The target is a NifU family protein from Hyphomicrobiales, possibly a single domain of it.

Target sequence: MSGLSFDIAASGTDDAPAPDARQVLEALDEVRRRIRAHAGDIEVVSISADREVTLAFTGTCVACPAQAMTVGAAVLPAVEKLAGVRTVSVQGMTVSPASVRRIRAMFG

Starting nanobody (VHH) binder, numbered sequentially along the chain: QVQLVESGGGLVQPRGSLRLSCAASGFTSSIIFMSWYRQAPGKEREMVSTILWFGGITNYSDSVKGRFTISRDNAKNTVYLHMNSLKPEDTAVYYCNAYTEDSDPWGQGTQVTVSS

Co-folded model of the target and the binder:
Amino acid sequence: MSGLSFDIAASGTDDAPAPDARQVLEALDEVRRRIRAHAGDIEVVSISADREVTLAFTGTCVACPAQAMTVGAAVLPAVEKLAGVRTVSVQGMTVSPASVRRIRAMFG
Amino acid sequence: QVQLVESGGGLVQPRGSLRLSCAASGFTSSIIFMSWYRQAPGKEREMVSTILWFGGITNYSDSVKGRFTISRDNAKNTVYLHMNSLKPEDTAVYYCNAYTEDSDPWGQGTQVTVSS
């Protein structure tokens, strides 16, 4: 599986340039500290000209249920704050998109 | 079979407190989150509170924020709802729900009645 893709809700900043990796990592700084407490991490794999940010889960806790919780509750809201992001793709997911959507709905 | 068993309901006076418990057993997949819902007579079932099993992030309906606290004990596979400052409007059957990749089981419900 290459990953899961999420369309970011459009905002008044659709014209903004794609972020660079530094901006994405800064937005994820707090999330990454939480993930590392469970022997995992999340990395920026690529940022395309089409404003697609590709992330990957790494580490020994990648297969645990924390991935869906992390993506839905923390990762997507953090990346959604960045101007210039159209799509977020997450590699290394072992949980369904339905579970991620459900977590996002329940936790905001 | 996944089973959820609620307990702790009862009759309580306004401004009183109760603690609900929901013990979970029989999982084939890990719990992703657990939630409390309630349903008053003549109303639709509504979410009260939810907690991510890993990491412990919580959410609450506006009607209970500041009065109710959800917590969990991972070792016992148990979720709790600490209900304080109870109002007659909190009278309902309270249901425990768990979400896993494989299933979305519900408990049988426990009655909470707030009356003078």

All structures and binding outcomes described here are computational predictions, not measurements.

When introduced into the starting binder, Leu52→Lys + Asn59→Phe + Tyr99→Lys + Glu101→Asp is predicted to impair binding severely. Originally, binder Leu52 packs on target Met69 and Phe107, and binder Asn59 hydrogen-bonds to the backbone of target Met106. Binder Tyr99 and Glu101 both hydrogen-bond to target Ser99. The variant cannot be placed reliably, so its contacts are unknown, although a charge beside nonpolar residues and the loss of the Asn59 amide are plausible costs. The starting binder remains the working design.

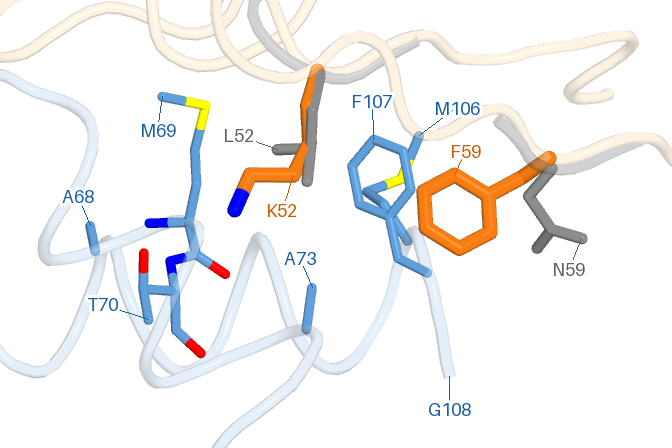
Asn59→Phe and Leu52→Lys laid onto the earlier pose near target Met69, Met106 and Phe107, with old side chains gray, new ones orange and target residues blue. Only one of the repeated predictions is pictured each time, with dashes for its possible hydrogen bonds; some don't hold up in repeat predictions, and the text doesn't count them.

The Thr58→Val variant is expected to show weaker binding than the working design. Binder Thr58, in CDR2, only grazes target Phe107, and valine exchanges its hydroxyl for a methyl group. No dependable pose emerges, and so marginal a contact does not explain the loss. Threonine stays.

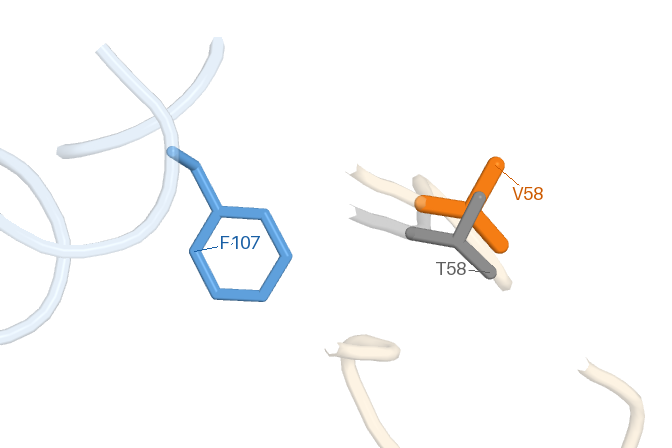
Thr58→Val beside target Phe107.

The predicted outcome of Ser30→Ile + Thr50→Trp is a loss of binding. Binder Ser30 has no persistent contact, whereas binder Thr50 rests against target Met106 and Phe107. The variant's placement is uncertain. An indole may be too bulky for the space threonine occupies, but its effect cannot be separated from that of Ile30, and neither is kept.

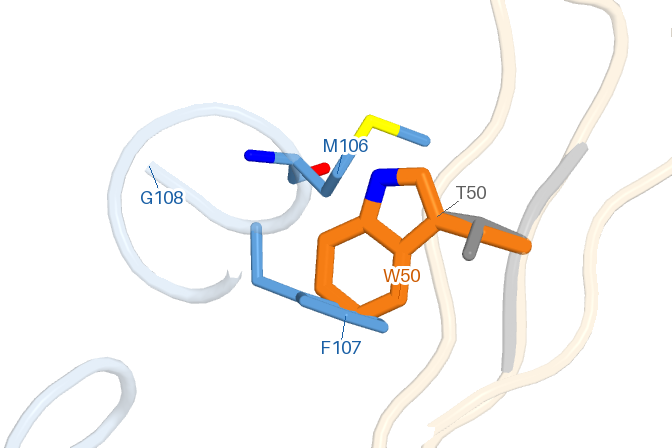
Thr50→Trp laid onto the earlier pose near target Met106 and Phe107.

In the presence of Ile32→Phe, modelled binding appears enhanced. In CDR1, isoleucine packs only on target Ile103, while phenylalanine also reaches target Ala68, Met69 and Ser99, bridging separate helical segments. Binder Leu52 and Ile57 gain packing on target Ala73, and Ile57 also on target Phe107. Broader nonpolar burial apparently outweighs losses in CDR3, where binder Tyr99 gives up its hydrogen bond to target Ser99 and binder Glu101 loses contacts with target Val95 and Ser96. Phe32 enters the working design.

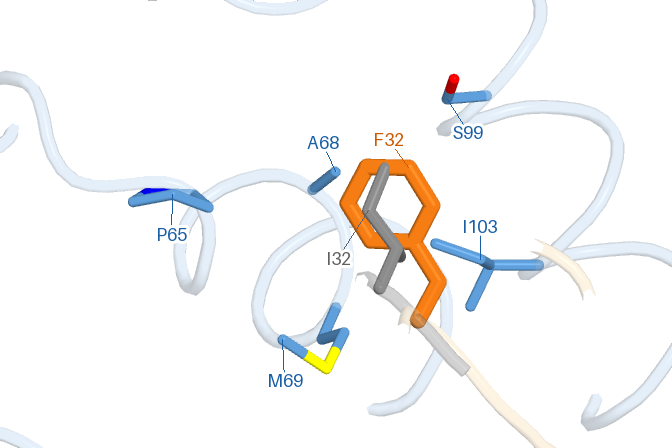
Ile32→Phe among target Ala68, Met69, Ser99 and Ile103.

In the computational screen, Leu52→Val + Phe54→Leu + Asn59→Leu + Asp104→Gly is predicted to weaken binding greatly. Binder Leu52 and Phe54, both of which lie against target Met69, become smaller. Leucine cannot reproduce the side-chain hydrogen bond of binder Asn59, and glycine removes the salt bridge from binder Asp104 to target Arg102. With no credible pose, the loss cannot be apportioned among them, and the variant is dropped.

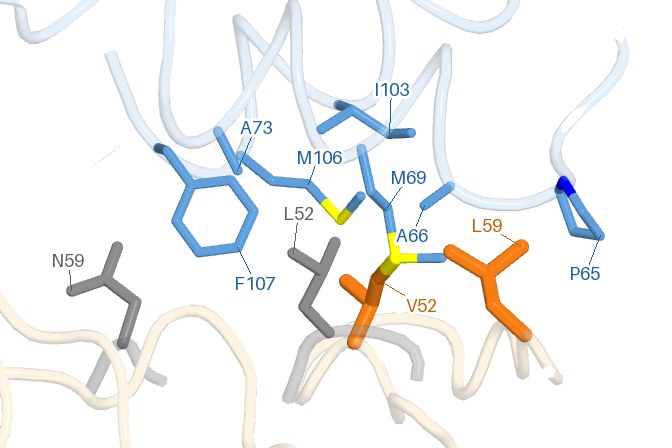
Leu52→Val and Asn59→Leu near target Met69, Ala73, Met106 and Phe107.

Introducing Leu52→Arg + Asn59→Gln + Tyr99→Ala + Asp104→Glu is expected to impair binding severely. Arginine puts a charge where binder Leu52 meets target Met69, Ala73 and Phe107, and alanine removes the ring that lies on target Ser99 and Arg102. The other replacements lengthen the binder's polar links to target Met106 and Arg102. Any of these could contribute, since the complex is not reliably modelled. None is carried forward.

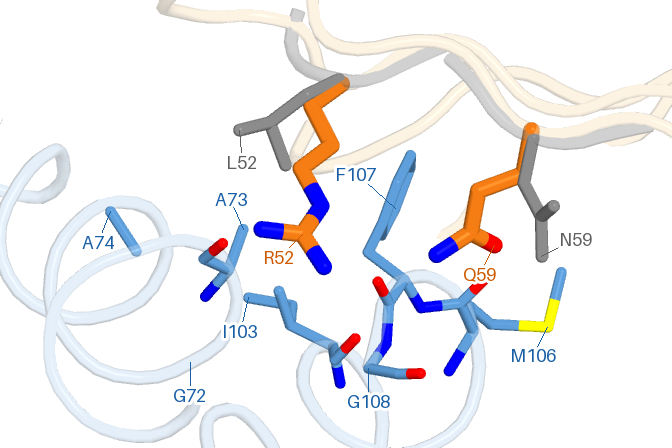
Leu52→Arg and Asn59→Gln laid onto the earlier pose near target Ala73, Met106 and Phe107.

The Thr50→Ser + Phe54→Tyr + Tyr99→Phe + Asp104→Glu variant is predicted to show stronger binding than the working design. Each conservative replacement keeps its target partners: Ser50 packs on Met106 and Phe107, Tyr54 on Met69, and Phe99 on Ser99 and Arg102, while Glu104 preserves the salt bridge to Arg102. Binder Asn59 also regains packing on target Phe107. The gain may reflect a finer fit, with no single replacement identifiable as its source. Glu104 is evidently tolerated, which points to the other replacements in the preceding variant's loss. All four are adopted.

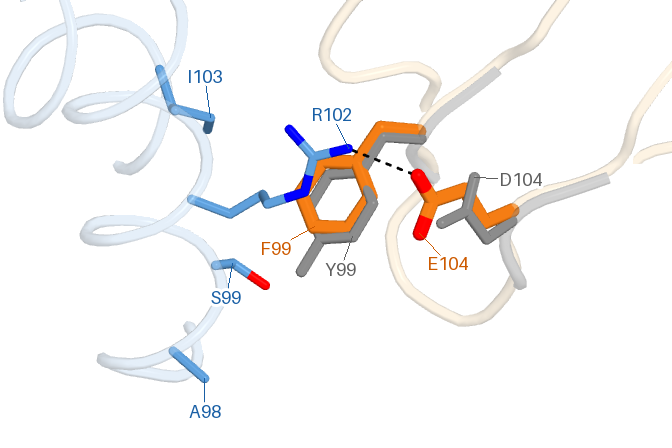
Tyr99→Phe and Asp104→Glu near target Ser99 and Arg102.

For Phe32→Leu + Tyr54→His, the computed outcome is weaker engagement of the target. Binder Leu32 retains target Met69 and Ile103 but trades target Ser99 for Pro65, and binder His54 still lies against target Met69. Both side chains are smaller than those they replace and may cover this surface less completely, although their effects are not separated. The working design is unchanged.

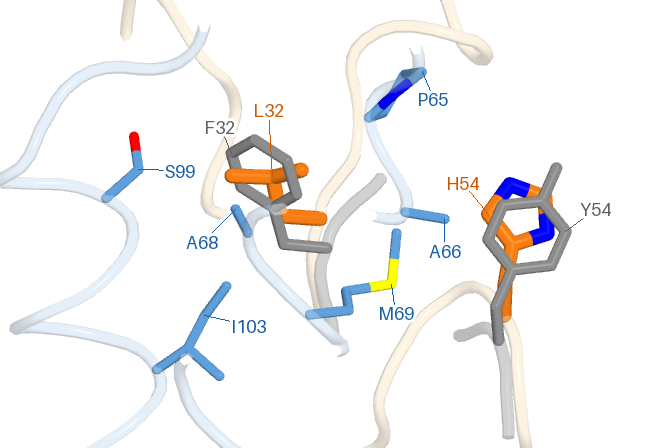
Phe32→Leu and Tyr54→His near target Pro65, Met69, Ser99 and Ile103.

With Tyr54→Phe + Ser103→Ala, predicted binding appears essentially unaffected. Either ring at binder position 54 packs on target Met69, and binder position 103 makes no lasting contact as serine or alanine. The tyrosine hydroxyl therefore seems to matter little here. Neither replacement is taken up.

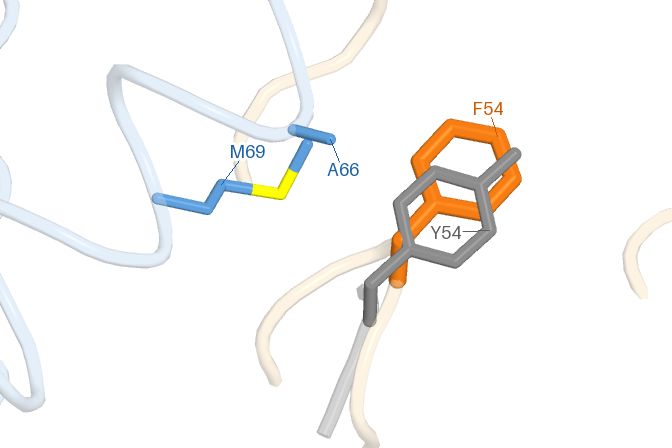
Tyr54→Phe beside target Ala66 and Met69.

Leu52→Arg + Tyr54→Phe is predicted to weaken binding. The pose shifts, with binder Arg52 leaving target Met69 and Ala73 and hydrogen-bonding to the backbone of target Met106. Binder Tyr37 and Asn97 gain hydrogen bonds to target Arg102, as does binder Glu104 to target Ser99. However, binder Phe32 and Phe33 both lose target Ile103, and binder Phe54 has no stable contact. Because Phe54 is tolerated in the previous variant, arginine is the likelier cause, and the new polar bonds apparently fail to repay the lost packing. The variant is set aside.

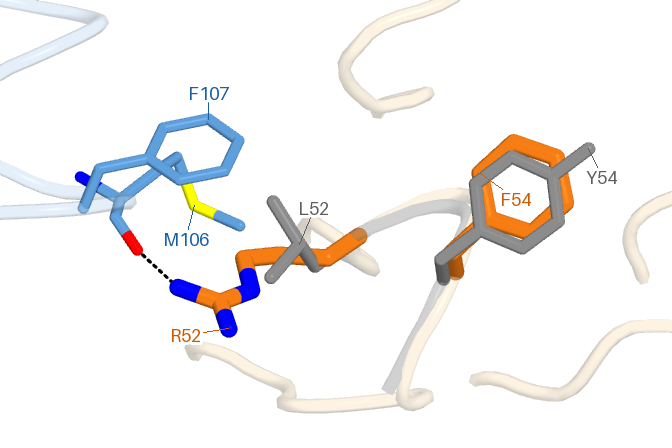
Leu52→Arg and Tyr54→Phe near target Met106 and Phe107, with the old binder laid onto the new pose.

When introduced into this binder, Ile57→Phe has no appreciable effect on computed binding. Isoleucine packs on target Ala73 and Phe107, whereas phenylalanine keeps Ala73 and exchanges Phe107 for target Arg34 and Ala74. The trade seems roughly even, and the working design retains Ile57.

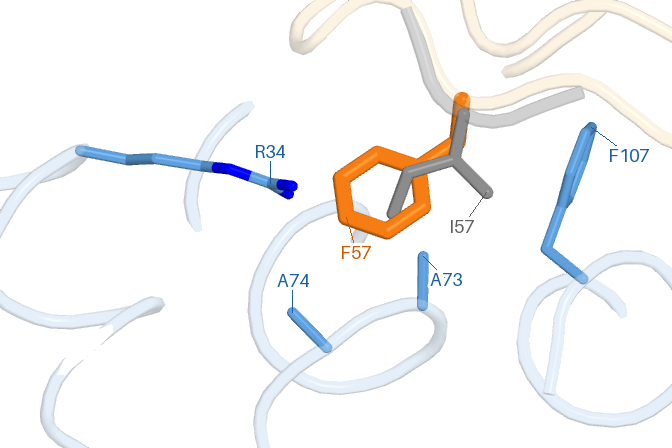
Ile57→Phe among target Arg34, Ala73, Ala74 and Phe107.

The Phe32→Leu + Ser35→Tyr + Gly55→Pro + Phe99→Leu variant is expected to show far weaker binding than the working design. It removes the binder rings that pack on target Met69 and Ile103 (Phe32) and on target Ser99 and Arg102 (Phe99). It also adds bulk where binder Ser35 skims target Met106, and restricts the backbone where binder Gly55 approaches target Arg34. No trustworthy pose is available to distinguish these effects, and the set is discarded.

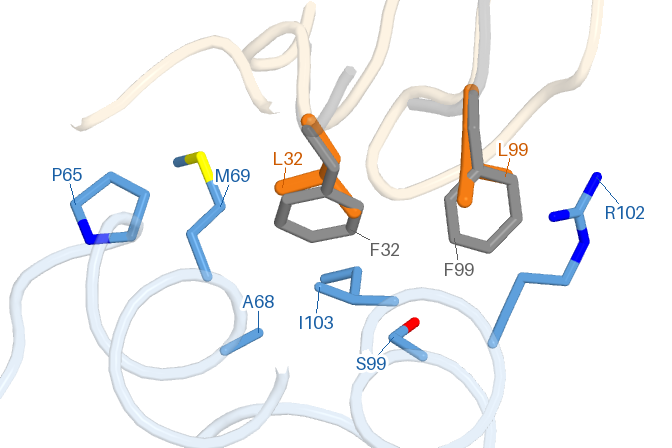
Phe32→Leu and Phe99→Leu laid onto the earlier pose near target Met69, Ser99, Arg102 and Ile103.

The expected outcome of Ser50→Asp + Asn59→Thr is a large loss of binding. Both original binder residues contact target Met106 and Phe107. The variant has no well-defined placement, but a carboxylate would be costly to bury against these nonpolar side chains, and threonine may be too short to reach the Met106 backbone. Ser50 and Asn59 remain.

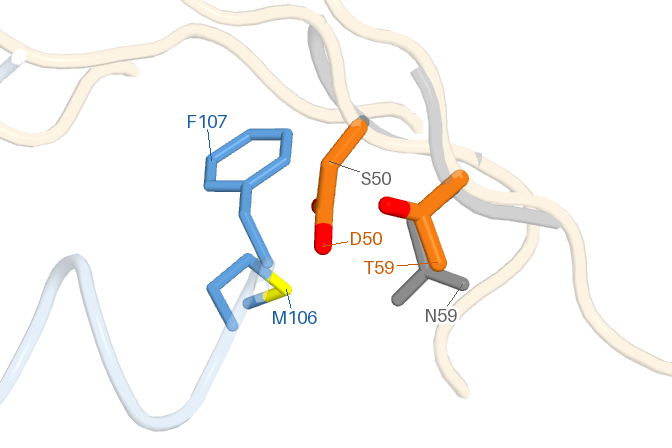
Ser50→Asp and Asn59→Thr laid onto the earlier pose near target Met106 and Phe107.

In the presence of Gly55→Pro alone, modelled binding appears enhanced. Glycine scarcely reaches target Arg34, whereas the proline ring packs against it, and binder Tyr54 gains contact with target His38. Proline may also stiffen the CDR2 turn in a suitable conformation. The earlier loss in a variant containing Pro55 thus probably arises from the accompanying replacements. Pro55 joins the working design.

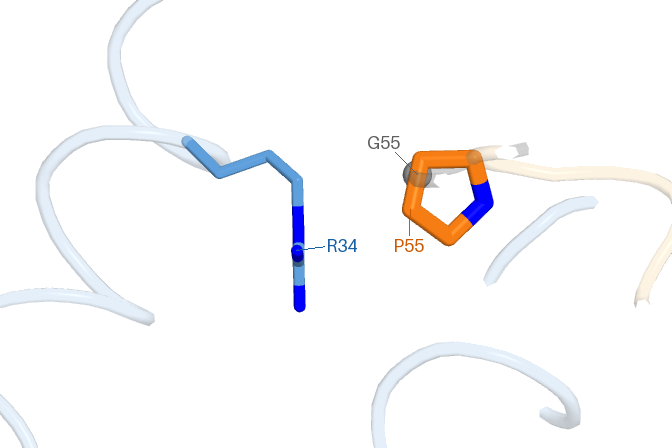
Gly55→Pro beside target Arg34.

In the screen, Pro55→Asp is predicted to weaken binding. Aspartate forms a salt bridge with target Arg34 in place of proline's packing. The ion pair must compete with solvation by water, and it apparently does not compensate for the contact and rigidity of the ring. Proline is retained.

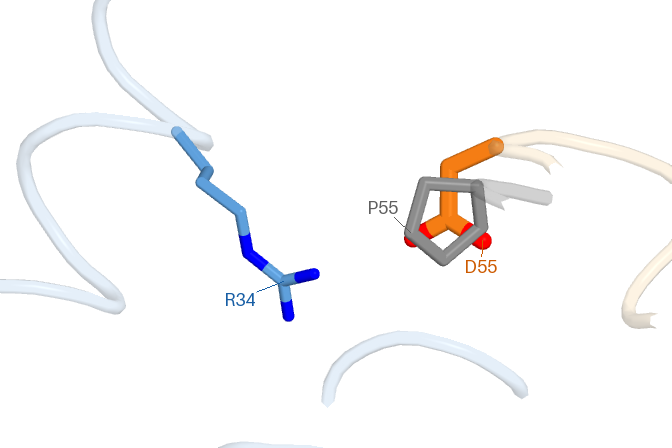
Pro55→Asp beside target Arg34.

Introducing Ile51→Leu + Ile57→Phe is predicted to improve binding. Binder position 51 only brushes target Phe107 with either side chain. In the Pro55 design, binder Ile57 makes just marginal contact with target Ala73 and Phe107, while Phe57 packs on target Arg34 and Ala73. Since Phe57 alone is neutral in the earlier background, the gain may depend on Pro55, on an indirect effect of Leu51, or on both. The pair is carried forward.

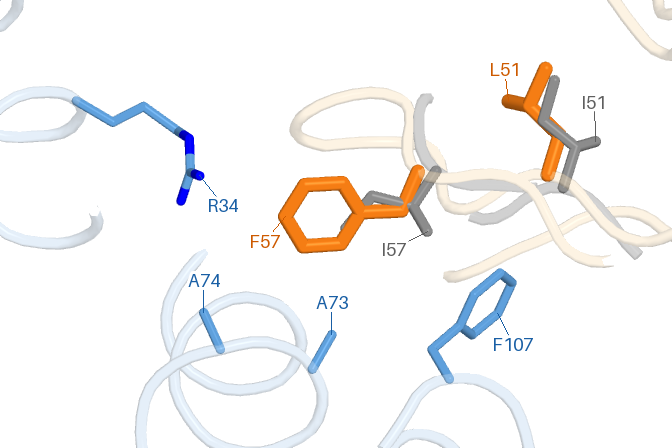
Ile57→Phe and Ile51→Leu near target Arg34, Ala73 and Phe107.

The Phe33→Tyr variant is expected to bind on par with the working design. Tyrosine keeps the CDR1 packing on target Ile103, Met106 and Phe107, loses that on target Arg102, and adds no hydrogen bond to the target. The shared ring probably supplies what matters, and Phe33 stays.

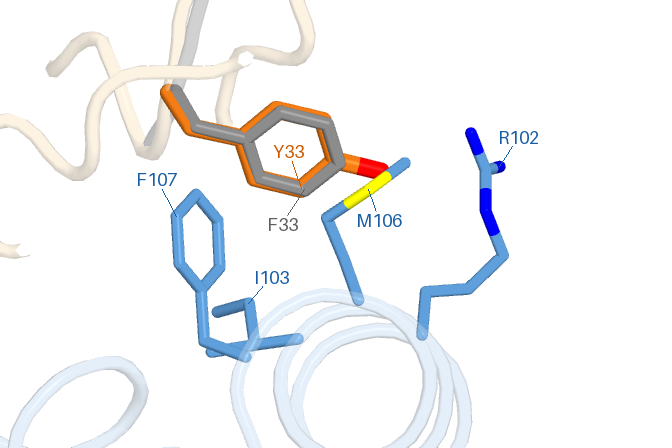
Phe33→Tyr among target Arg102, Ile103, Met106 and Phe107.

The best design overall carries Ile32→Phe + Thr50→Ser + Ile51→Leu + Phe54→Tyr + Gly55→Pro + Ile57→Phe + Tyr99→Phe + Asp104→Glu. It is predicted to bind far better than the starting binder, with moderate confidence in the modelled interface.

Final sequence: QVQLVESGGGLVQPRGSLRLSCAASGFTSSIFFMSWYRQAPGKEREMVSSLLWYPGFTNYSDSVKGRFTISRDNAKNTVYLHMNSLKPEDTAVYYCNAFTEDSEPWGQGTQVTVSS

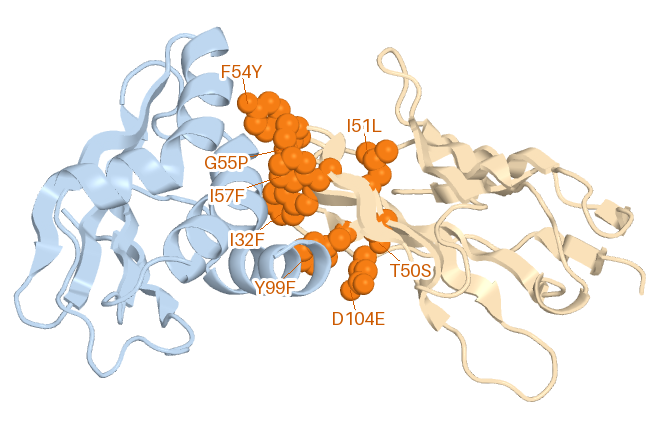
The whole final complex, with the target pale blue, the binder pale orange and side chains that differ from the start as orange spheres.

For this target, the predictions favor broad nonpolar coverage of the helical surface around Met69, Ile103, Met106 and Phe107. On the binder, this means phenylalanine at 32 to span target Met69 and Ile103, phenylalanine or tyrosine at 33 and 54, leucine at 52, and a small uncharged residue at 50. Target Arg34 is best met by packing from binder Pro55, with Phe57 favored in combination with Pro55 and Leu51.

The favored designs also keep binder Asn59 bonded to the backbone of target Met106, an aromatic ring at binder position 99 against target Ser99 and Arg102, and an acidic residue at binder position 104 paired with Arg102. These preferences are less certain, because the positions change only in combined variants.

The predictions argue against valine at binder position 58 and aspartate at 55 and, on the evidence of combined variants, against charge at 50 or 52, tryptophan at 50, and loss of the rings at 32 and 99. A new hydrogen bond or salt bridge is not favored where it displaces nonpolar packing.